Mutating an antibody Fv against a helix-turn-helix transcriptional regulator

Target, a helix-turn-helix transcriptional regulator from Pseudomonadota: MELLIFAHNFKQARLNAGLTQTDITKRIGISQAYVSDVERAVVDPSLTHMALLARIVGKPLHELLKPSPTLKSSPTK

Starting Fv: VH: QVQLVQSGSELKKPGASVKVSCKASEYSPLYPWINWVKQAPGQGFEWMGWIFIDLSKTTYAQGFTGRFVFSLDTSVSTAYLQISSLKAEDTATYYCANEYQQYLAYWGQGTTVTVSS VL: DVVMTQTPPSLPVNPGEPASISCRSSQSLLRSLGLNFLHWYLQKPGQSPQLLIYKASNRASGVPDRFSGSGSGTDFTLKISWVEAEDVGVYFCSQGVKEPFTFGGGTKLEIK

Computed backbone of the complex, before any changes:
């Protein structure tokens, strides 16, 4: 639930915002390997890190934790 | 809708300090990046950097790494720009702005700092 | 730093006429999903800047549809399909790809 849901939703939110993994790492100082591992569901990010990543891509954390009926997501109108 | 209200304009002498406040009308989880921008009289904009609310982490553009300090008081939803050892070249209008996805979505009304002998 | 070159510096226009402002960047502003991190702001006389267009072509909330943005990579255009008196002010382009975020020199739109 948690690992796969956040990984998919975060990656989609990042791509929809036009941000690279490097954009995230350069600004905040977290490693690109960690962001990649989160997006590939290889690591289980802490609540603090999930909240931080959500704010970086401009989404409330609860939206990134909701199961998606599809892999598509749209920006909030 | 976020509304940013800045403190009033200031007249200062060289060598003094000034602290500009930038108060948000409401908390928004979408706008954790507070950017600061300088506009000298009759000129364009010069990006000064940002403060990231969640970590109080700051970045300063080159040219603003010495006498300029960004800070926060989250209990009153207020960001601050402090400029020490004021010089005549610091005379400008200073804006705070909420950044969303690397663009400046909402701007404060500006605070004019005038430095003269 | 990414240099933003904006033309013209001054743009006198009769009311009802179209207007066009060009912005060129020294580096590509194109990102993933075809998004360009080029933004347009308007500073009306005596006011703070307000966002007009984000990511090259998206109108900010409340911006009339007579404003449109286009372009990709390094060449961008802001168009006003017909100018109204309330459009007077200085228009700035800005890039959000690379820190420091940089601005064009501005275009002062005036009514003839």
């Amino acid at each position: 639930m948690e690992l796969l849901i956040f990984a998919h939703n975060f990656k989609q939110a990042r791509l929809n915002a036009g941000l690279t993994q490097t954009d995230i790492t350069k600004r905040i100082g977290i490693s690109q390997a960690y962001v990649s591992d989160v997006e590939r569901a290889v690591v289980d990010p802490s609540l603090t890190h999930m909240a931080l990543l959500a704010r970086i891509v401009g989404k409330p954390l609860h939206e990134l934790l909701k199961p998606s009926p599809t892999l598509k997501s749209s920006p909030t109108k | 809708q976020v509304q940013l209200v800045q403190s009033g304009s200031e007249l200062k002498k060289p060598g003094a300090s000034v602290k500009v406040s930038c108060k948000a009308s409401e908390y928004s989880p979408l706008y954790p990046w507070i950017n600061w921008v300088k506009q000298a009289p009759g000129q364009g904009f010069e990006w000064m950097g940002w403060i990231f609310i969640d970590l109080s982490k700051t970045t300063y553009a080159q040219g603003f790494t010495g006498r300029f300090v960004f800070s926060l008081d989250t209990s009153v939803s207020t960001a601050y720009l402090q400029i020490s050892s004021l010089k005549a070249e610091d005379t400008a209008t200073y804006y705070c702005a909420n950044e969303y996805q690397q663009y400046l979505a909402y701007w404060g009304q500006g605070t004019t700092v005038t430095v003269s002998s | 730093d990414v240099v933003m070159t904006q033309t013209p510096p001054s743009l006198p226009v009769n009311p009802g006429e179209p207007a066009s402002i060009s912005c060129r960047s020294s580096q590509s502003l194109l990102r993933s999903l075809g998004l360009n991190f080029l933004h347009w702001y308007l500073q009306k006389p005596g006011q703070s800047p307000q966002l007009l267009i984000y990511k090259a072509s998206n109108r900010a909330s409340g911006v009339p549809d007579r404003f449109s943005g286009s372009g990709s990579g390094t060449d961008f255009t802001l168009k006003i399909s017909w100018v109204e008196a309330e459009d007077v002010g200085v228009y700035f382009c800005s890039q959000g790809v690379k820190e420091p975020f940089t601005f064009g020199g501005g275009t002062k739109l005036e009514i003839k």

All structures here are models, and every statement about binding is a prediction drawn from them rather than a measurement. Numbering is sequential along each chain, with H: and L: marking the antibody's heavy and light chains and target residues left unprefixed.

1. The H:Q101L mutant is expected to be a stronger binder than the starting Fv. In CDR-H3, H:Gln101 rests against Ala17, and leucine keeps that contact while also reaching Val57. Both target side chains are nonpolar, so they probably suit a hydrocarbon better than an amide. Elsewhere, H:Tyr100 gains a hydrogen bond to the Gly58 backbone and H:Asp54 settles against Leu52. This mutant becomes the parent sequence.

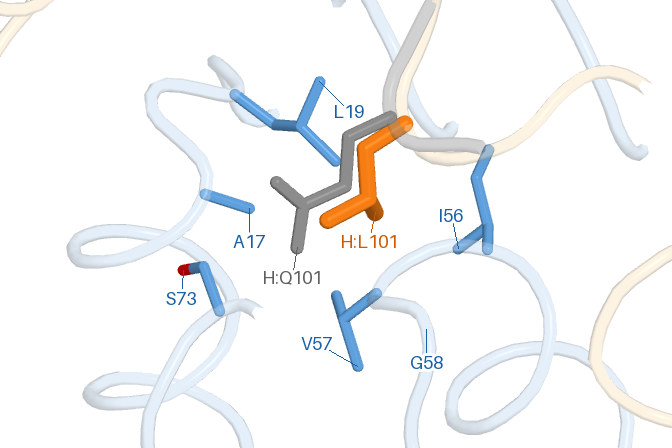
H:Q101L near Ala17, Leu19, Ile56, Val57 and Gly58, with the old side chain in gray, the new one in orange and the target's residues in blue. Dashes in these pictures mark polar contacts in a single prediction; the text counts only contacts that most of the models share.

2. H:L55G/L:L33I is a poorer predicted binder than the parent sequence, which is kept. In the parent, H:Leu55 of CDR-H2 only grazes Ile28, while L:Leu33 of CDR-L1 lies against Leu15. Glycine removes a side chain and loosens the backbone, and isoleucine moves the branch point closer to the main chain, which could spoil the fit to Leu15. The mutant cannot be placed reliably on the target, so either mutation could be responsible.

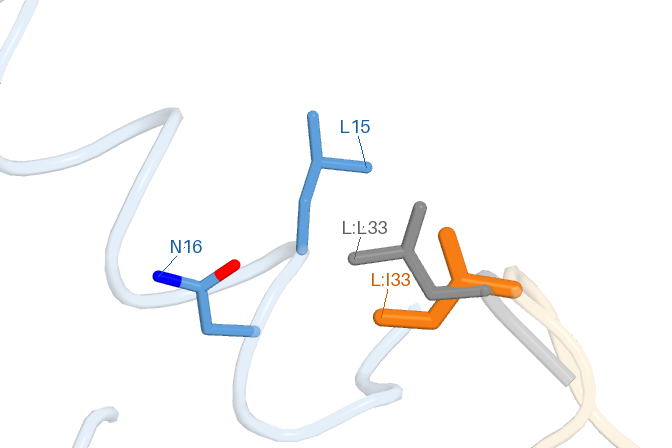
The L:L33I mutation, shown with Leu15 and Asn16 of the target.

3. With H:L30R, predicted affinity is essentially unchanged. H:Leu30 in CDR-H1 lies along Gly58, Lys59 and Pro60, whereas the arginine leaves that stretch and merely brushes Arg55. Since the leucine's contacts go at no evident cost, they seem to contribute little. The parent sequence stays as it is.

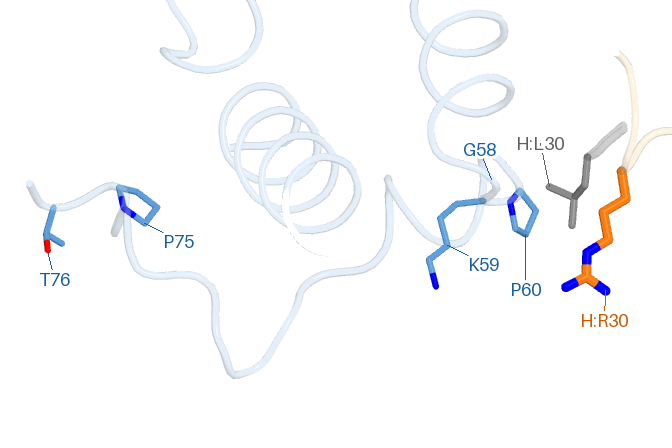
The H:L30R mutation, shown with Gly58, Lys59 and Pro60 of the target.

4. L:R31I/L:F101D is expected to reduce affinity sharply, and it is dropped. L:Arg31 in CDR-L1 forms a salt bridge with Asp23 and a hydrogen bond to the Gly18 backbone, and an isoleucine side chain can do neither. L:Phe101 in CDR-L3 has only a glancing contact with Arg27, but aspartate puts a charge where an aromatic ring was. Losing the arginine is an attractive explanation, although the paired mutations and the lack of a trustworthy model leave it unproven.

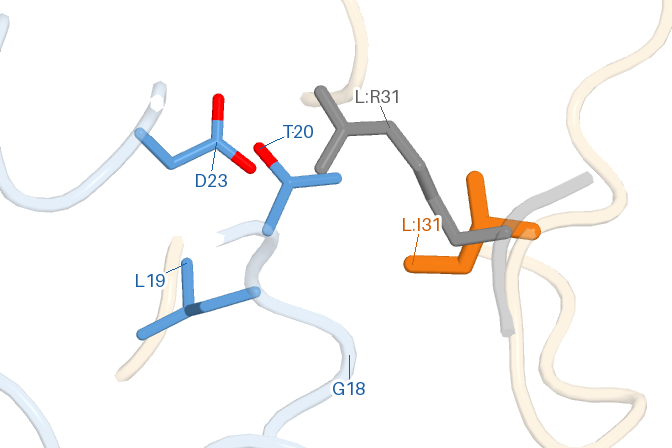
The L:R31I mutation, shown with Gly18, Leu19, Thr20 and Asp23 of the target.

5. The H:K57D/L:F37I mutant is expected to be a much weaker binder than the parent sequence. H:Lys57 in CDR-H2 sits loosely beside the stretch from Lys26 to Gly29, and L:Phe37 in CDR-L1 covers Gly18 and Leu19. An aspartate might look suited to Lys26 and Arg27, but it could be repelled by the backbone carbonyls at the end of that helix. Isoleucine may also be too short to replace the ring. No dependable binding mode emerges to test either idea, and neither mutation is kept.

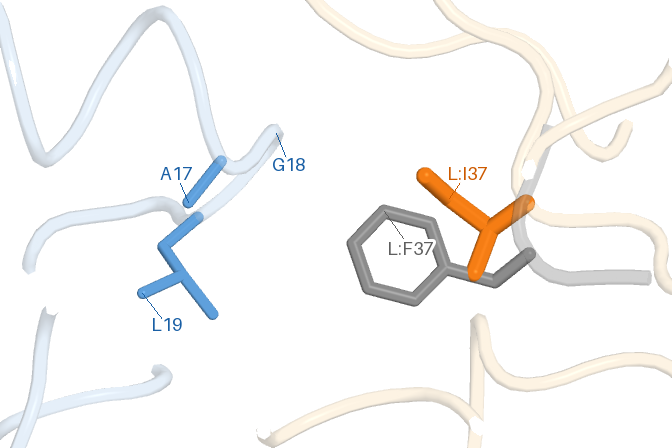
The L:F37I mutation, shown with Ala17, Gly18 and Leu19 of the target.

6. H:Y100L gives a poorer predicted binder. In CDR-H3 of the parent sequence, H:Tyr100 lies against Gly58 and hydrogen-bonds to its backbone. A glycine leaves the main chain exposed, which suits a flat ring with a polar tip, and leucine offers neither feature. That is an inference from the parent, since the mutant's position on the target is uncertain. Tyrosine is retained.

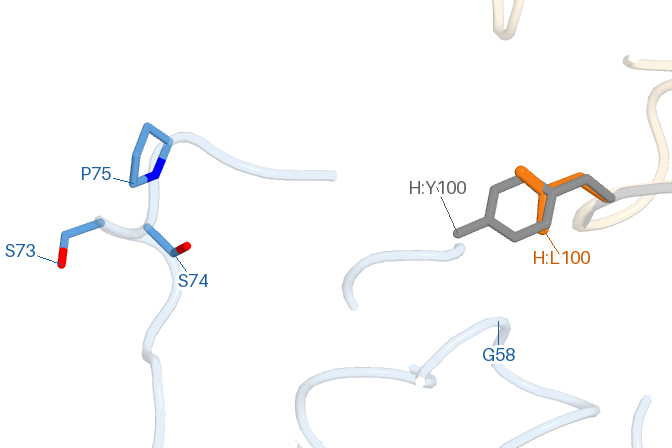
The H:Y100L mutation, shown with Gly58, Ser73, Ser74 and Pro75 of the target.

7. For H:D54W, the expectation is a large reduction in affinity. H:Asp54 in CDR-H2 tucks against Leu52 and Arg55 and forms a salt bridge with the arginine. Tryptophan removes the charge and puts a bulky ring system in the place of a small side chain. The modelling yields no convincing complex, so the lost ion pair, crowding or both could be to blame. The parent sequence is unchanged.

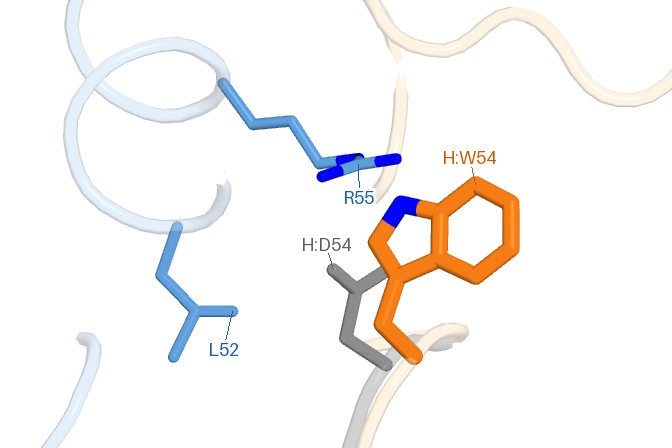
The H:D54W mutation, shown with Leu52 and Arg55 of the target.

8. H:Y100V is expected to be a weaker binder than the parent sequence. The tyrosine's packing and hydrogen bond at Gly58 both disappear, and the short valine finds no consistent partner on the target. Taken with the leucine mutant, this suggests that hydrophobicity alone is not enough here, and that the site needs the tyrosine's reach, ring or hydroxyl. The mutation is set aside.

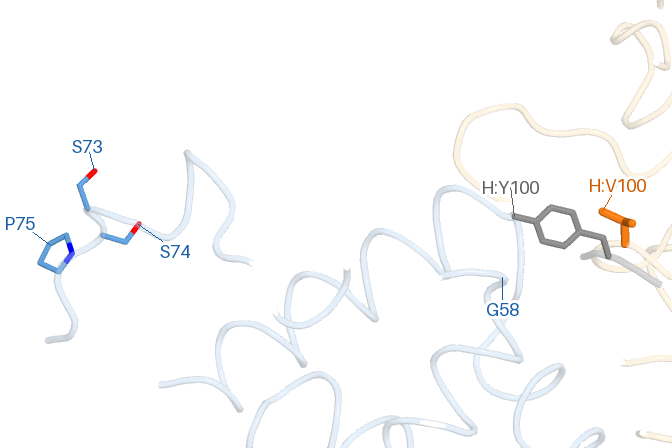
The H:Y100V mutation, shown with Gly58, Ser73, Ser74 and Pro75 of the target.

9. The H:P29Y/H:K57E mutant is a poorer predicted binder and does not replace the parent sequence. H:Pro29 in CDR-H1 hydrogen-bonds to Arg55 through its main chain, an interaction that tyrosine could keep in principle if the loop held its shape. H:Lys57 has only light contact from Lys26 to Gly29, and glutamate reverses its charge. The modelled complex is too uncertain to interpret. Both mutants with an acid at H:57 fare badly, but each carries a second mutation.

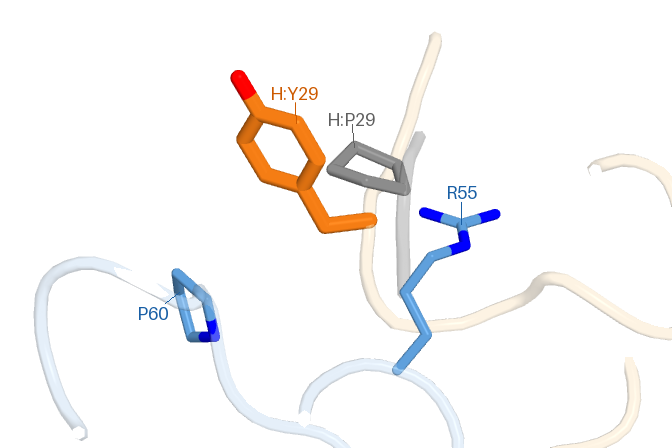
The H:P29Y mutation, shown with Arg55 and Pro60 of the target.

10. H:P29L/H:W33F is expected to enhance affinity greatly. Both positions are in CDR-H1, where H:Leu29 preserves the proline's main-chain hydrogen bond to Arg55. H:Trp33 touches Arg27, Ile28 and Ile56, and the smaller phenylalanine keeps Arg27 and Ile56 but lets go of Ile28. H:Phe52 shifts from Ile28 toward Ile56, and H:Leu30 comes away from Lys59 and Pro60. These contacts do not explain so large a gain. A smaller ring or a less constrained loop may seat better, but the two effects cannot be separated. This mutant is the new parent sequence.

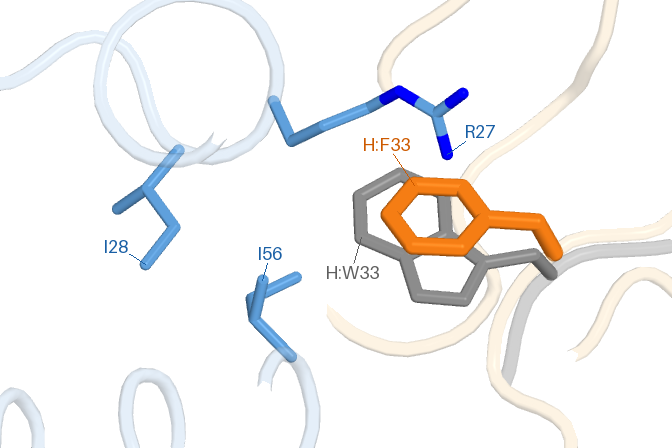
The H:W33F mutation, shown with Arg27, Ile28 and Ile56 of the target.

11. H:L101I/L:R31L is a far poorer predicted binder than the parent sequence, and it is discarded. H:Ile101 keeps the leucine's contacts with Ala17 and Val57 and adds Leu19. At L:31, the arginine's salt bridge to Asp23, hydrogen bond to the Gly18 backbone and contact with Thr20 give way to a leucine that just skims Gly18 and Asp23. The Fv also shifts on the target: H:Phe33 trades Ile56 for Ile28, L:Leu33 moves from Leu15 to Gly18 and Leu19, and H:Gln102 loses Leu19. The missing arginine is the likelier cause, in line with mutant 4, though neither mutant isolates it.

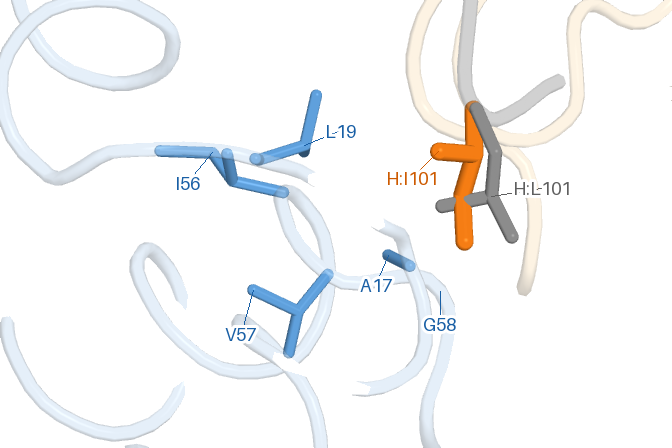
The H:L101I mutation, shown with Ala17, Leu19, Ile56, Val57 and Gly58 of the target.

12. The L:F37M/L:E99Q mutant is expected to be a stronger binder. L:Met37 keeps the phenylalanine's contact with Gly18 but not with Leu19. In CDR-L3, L:Gln99 gives up the glutamate's salt bridge to Arg27 and only brushes Lys26 and Arg27. The new contacts appear on the heavy chain, where H:Lys57 hydrogen-bonds to the Arg27 backbone, H:Phe52 regains Ile28 and H:Gln102 reaches Asp23. Arg27 is also paired with H:Glu99, so a second acid may be dispensable, although the flexible methionine could equally account for the gain. Both mutations pass into the parent sequence.

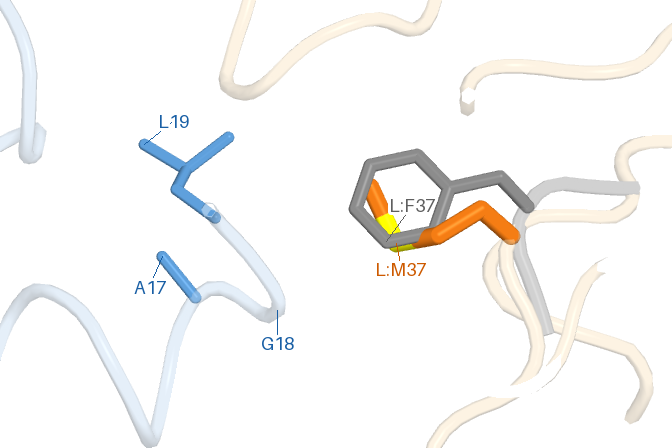
The L:F37M mutation, shown with Ala17, Gly18 and Leu19 of the target.

13. H:F52E/H:Y100E is expected to reduce affinity severely. H:Phe52 in CDR-H2 sits on a hydrophobic patch formed by Ile28, Leu52 and Ile56, where burying a carboxylate should be costly. At H:100, glutamate removes the ring and hydroxyl that engage Gly58. Both mutations plausibly do harm, but there is no credible model of the bound mutant to show how much each contributes. The parent sequence stands.

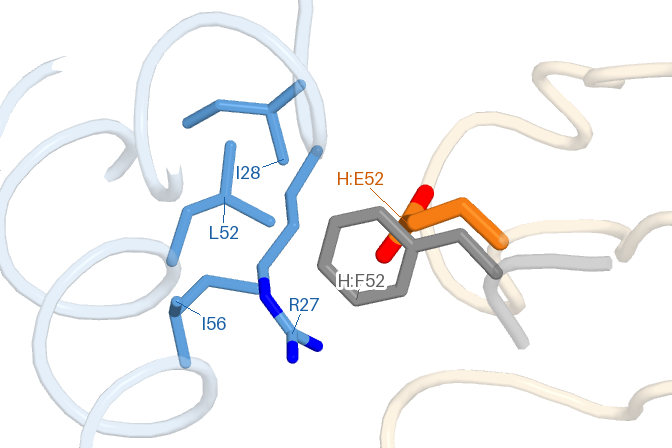
The H:F52E mutation, shown with Arg27, Ile28, Leu52 and Ile56 of the target.

14. H:D54V/L:S32A makes a much poorer predicted binder and is not carried forward. H:Val54 touches Leu52 and Arg55 but cannot form the aspartate's salt bridge. Arg55 also loses its hydrogen bonds to the main chain of H:Leu29 and H:Leu30 and its contact with H:Pro32. In CDR-L1, alanine removes the hydrogen bond from L:Ser32 to the Leu15 backbone. Some new packing by H:Leu29, H:Leu30 and H:Lys57 evidently does not compensate. Together with the tryptophan mutant, this suggests that H:Asp54 holds Arg55 in place for CDR-H1, though the serine's loss may contribute too.

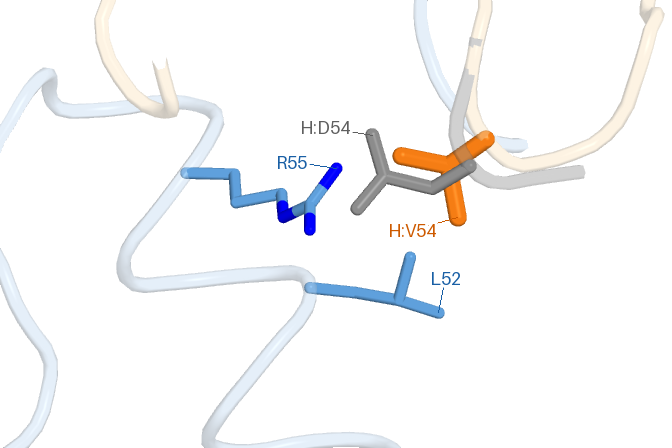
The H:D54V mutation, shown with Leu52 and Arg55 of the target.

15. The H:E99D/L:L33I mutant is expected to be a far weaker binder, so the parent sequence is kept. H:Asp99 in CDR-H3 still forms the glutamate's salt bridge to Arg27, but H:Lys57 loses its packing against that residue and its hydrogen bonds to the Lys26 and Arg27 backbone, touching Ile28 instead. The shorter acid may pull Arg27 into a less favorable position. Meanwhile, L:Ile33 keeps the leucine's contact with Asn16 but loses Leu15. L:L33I also appears in mutant 2, which makes it a suspect, but it is never tested alone.

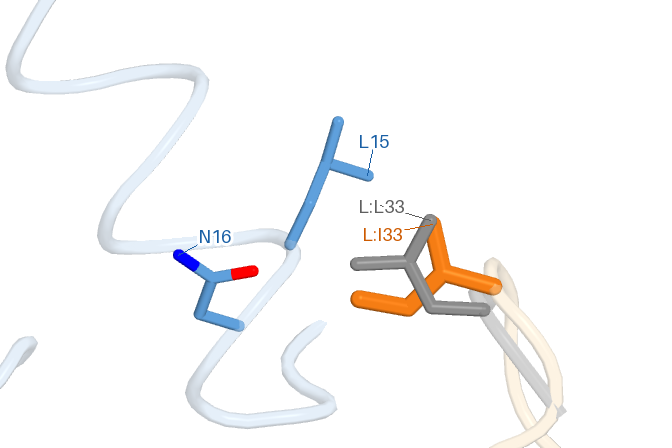
The L:L33I mutation, shown with Leu15 and Asn16 of the target.

16. H:Y31R is expected to leave affinity about where it is. At this CDR-H1 position, tyrosine and arginine alike make only marginal contact with Arg55, which suggests a peripheral role. The hydrogen bonds from the H:Leu29 main chain to Arg55 and from H:Lys57 to the Arg27 backbone drop out without an evident penalty. With no predicted gain, the mutation is not adopted.

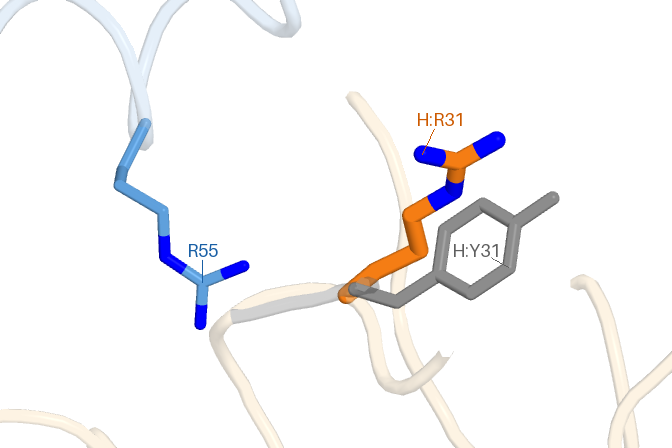
The H:Y31R mutation, shown with Arg55 of the target.

The best design overall is mutant 12, which differs from the start by H:P29L/H:W33F/H:Q101L/L:F37M/L:E99Q. It is expected to be a much stronger binder than the starting Fv, and its interface is modelled with confidence.

Final Fv: VH: QVQLVQSGSELKKPGASVKVSCKASEYSLLYPFINWVKQAPGQGFEWMGWIFIDLSKTTYAQGFTGRFVFSLDTSVSTAYLQISSLKAEDTATYYCANEYLQYLAYWGQGTTVTVSS VL: DVVMTQTPPSLPVNPGEPASISCRSSQSLLRSLGLNMLHWYLQKPGQSPQLLIYKASNRASGVPDRFSGSGSGTDFTLKISWVEAEDVGVYFCSQGVKQPFTFGGGTKLEIK

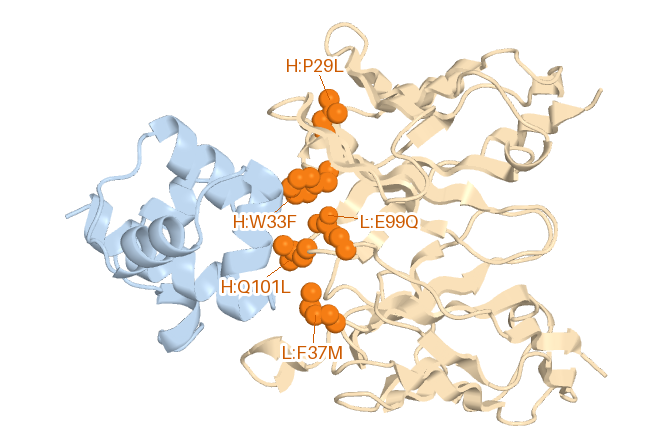
The whole final complex, with the target in pale blue, the Fv in pale orange and the side chains that differ from the start as orange spheres.

Against this target, the predictions favor well-placed charge partners around a hydrophobic center. Arg55 is best met by the small acid H:Asp54 and the CDR-H1 main chain, Arg27 by H:Glu99 with H:Phe33 and H:Trp50 alongside, and Asp23 by L:Arg31. The nonpolar surfaces suit H:Phe52 over Ile28, Leu52 and Ile56, H:Leu101 between Ala17 and Val57, and L:Leu33 against Leu15. Exposed target backbone takes hydrogen bonds from H:Tyr100 at Gly58, H:Lys57 at Lys26 and Arg27, and L:Ser32 at Leu15. Single mutants support the choices at H:54, H:100 and H:101, while the rest depend on paired mutations or modelled contacts.

The favored design also has leucine at H:29, methionine at L:37 and a neutral glutamine at L:99, while H:30 and H:31 each tolerate arginine without benefit. The predictions argue against aliphatic residues at H:100 and nonpolar ones at H:54. Less certainly, they disfavor nonpolar residues at L:31, acids at H:52 or H:57, a shorter acid at H:99 and isoleucine at L:33.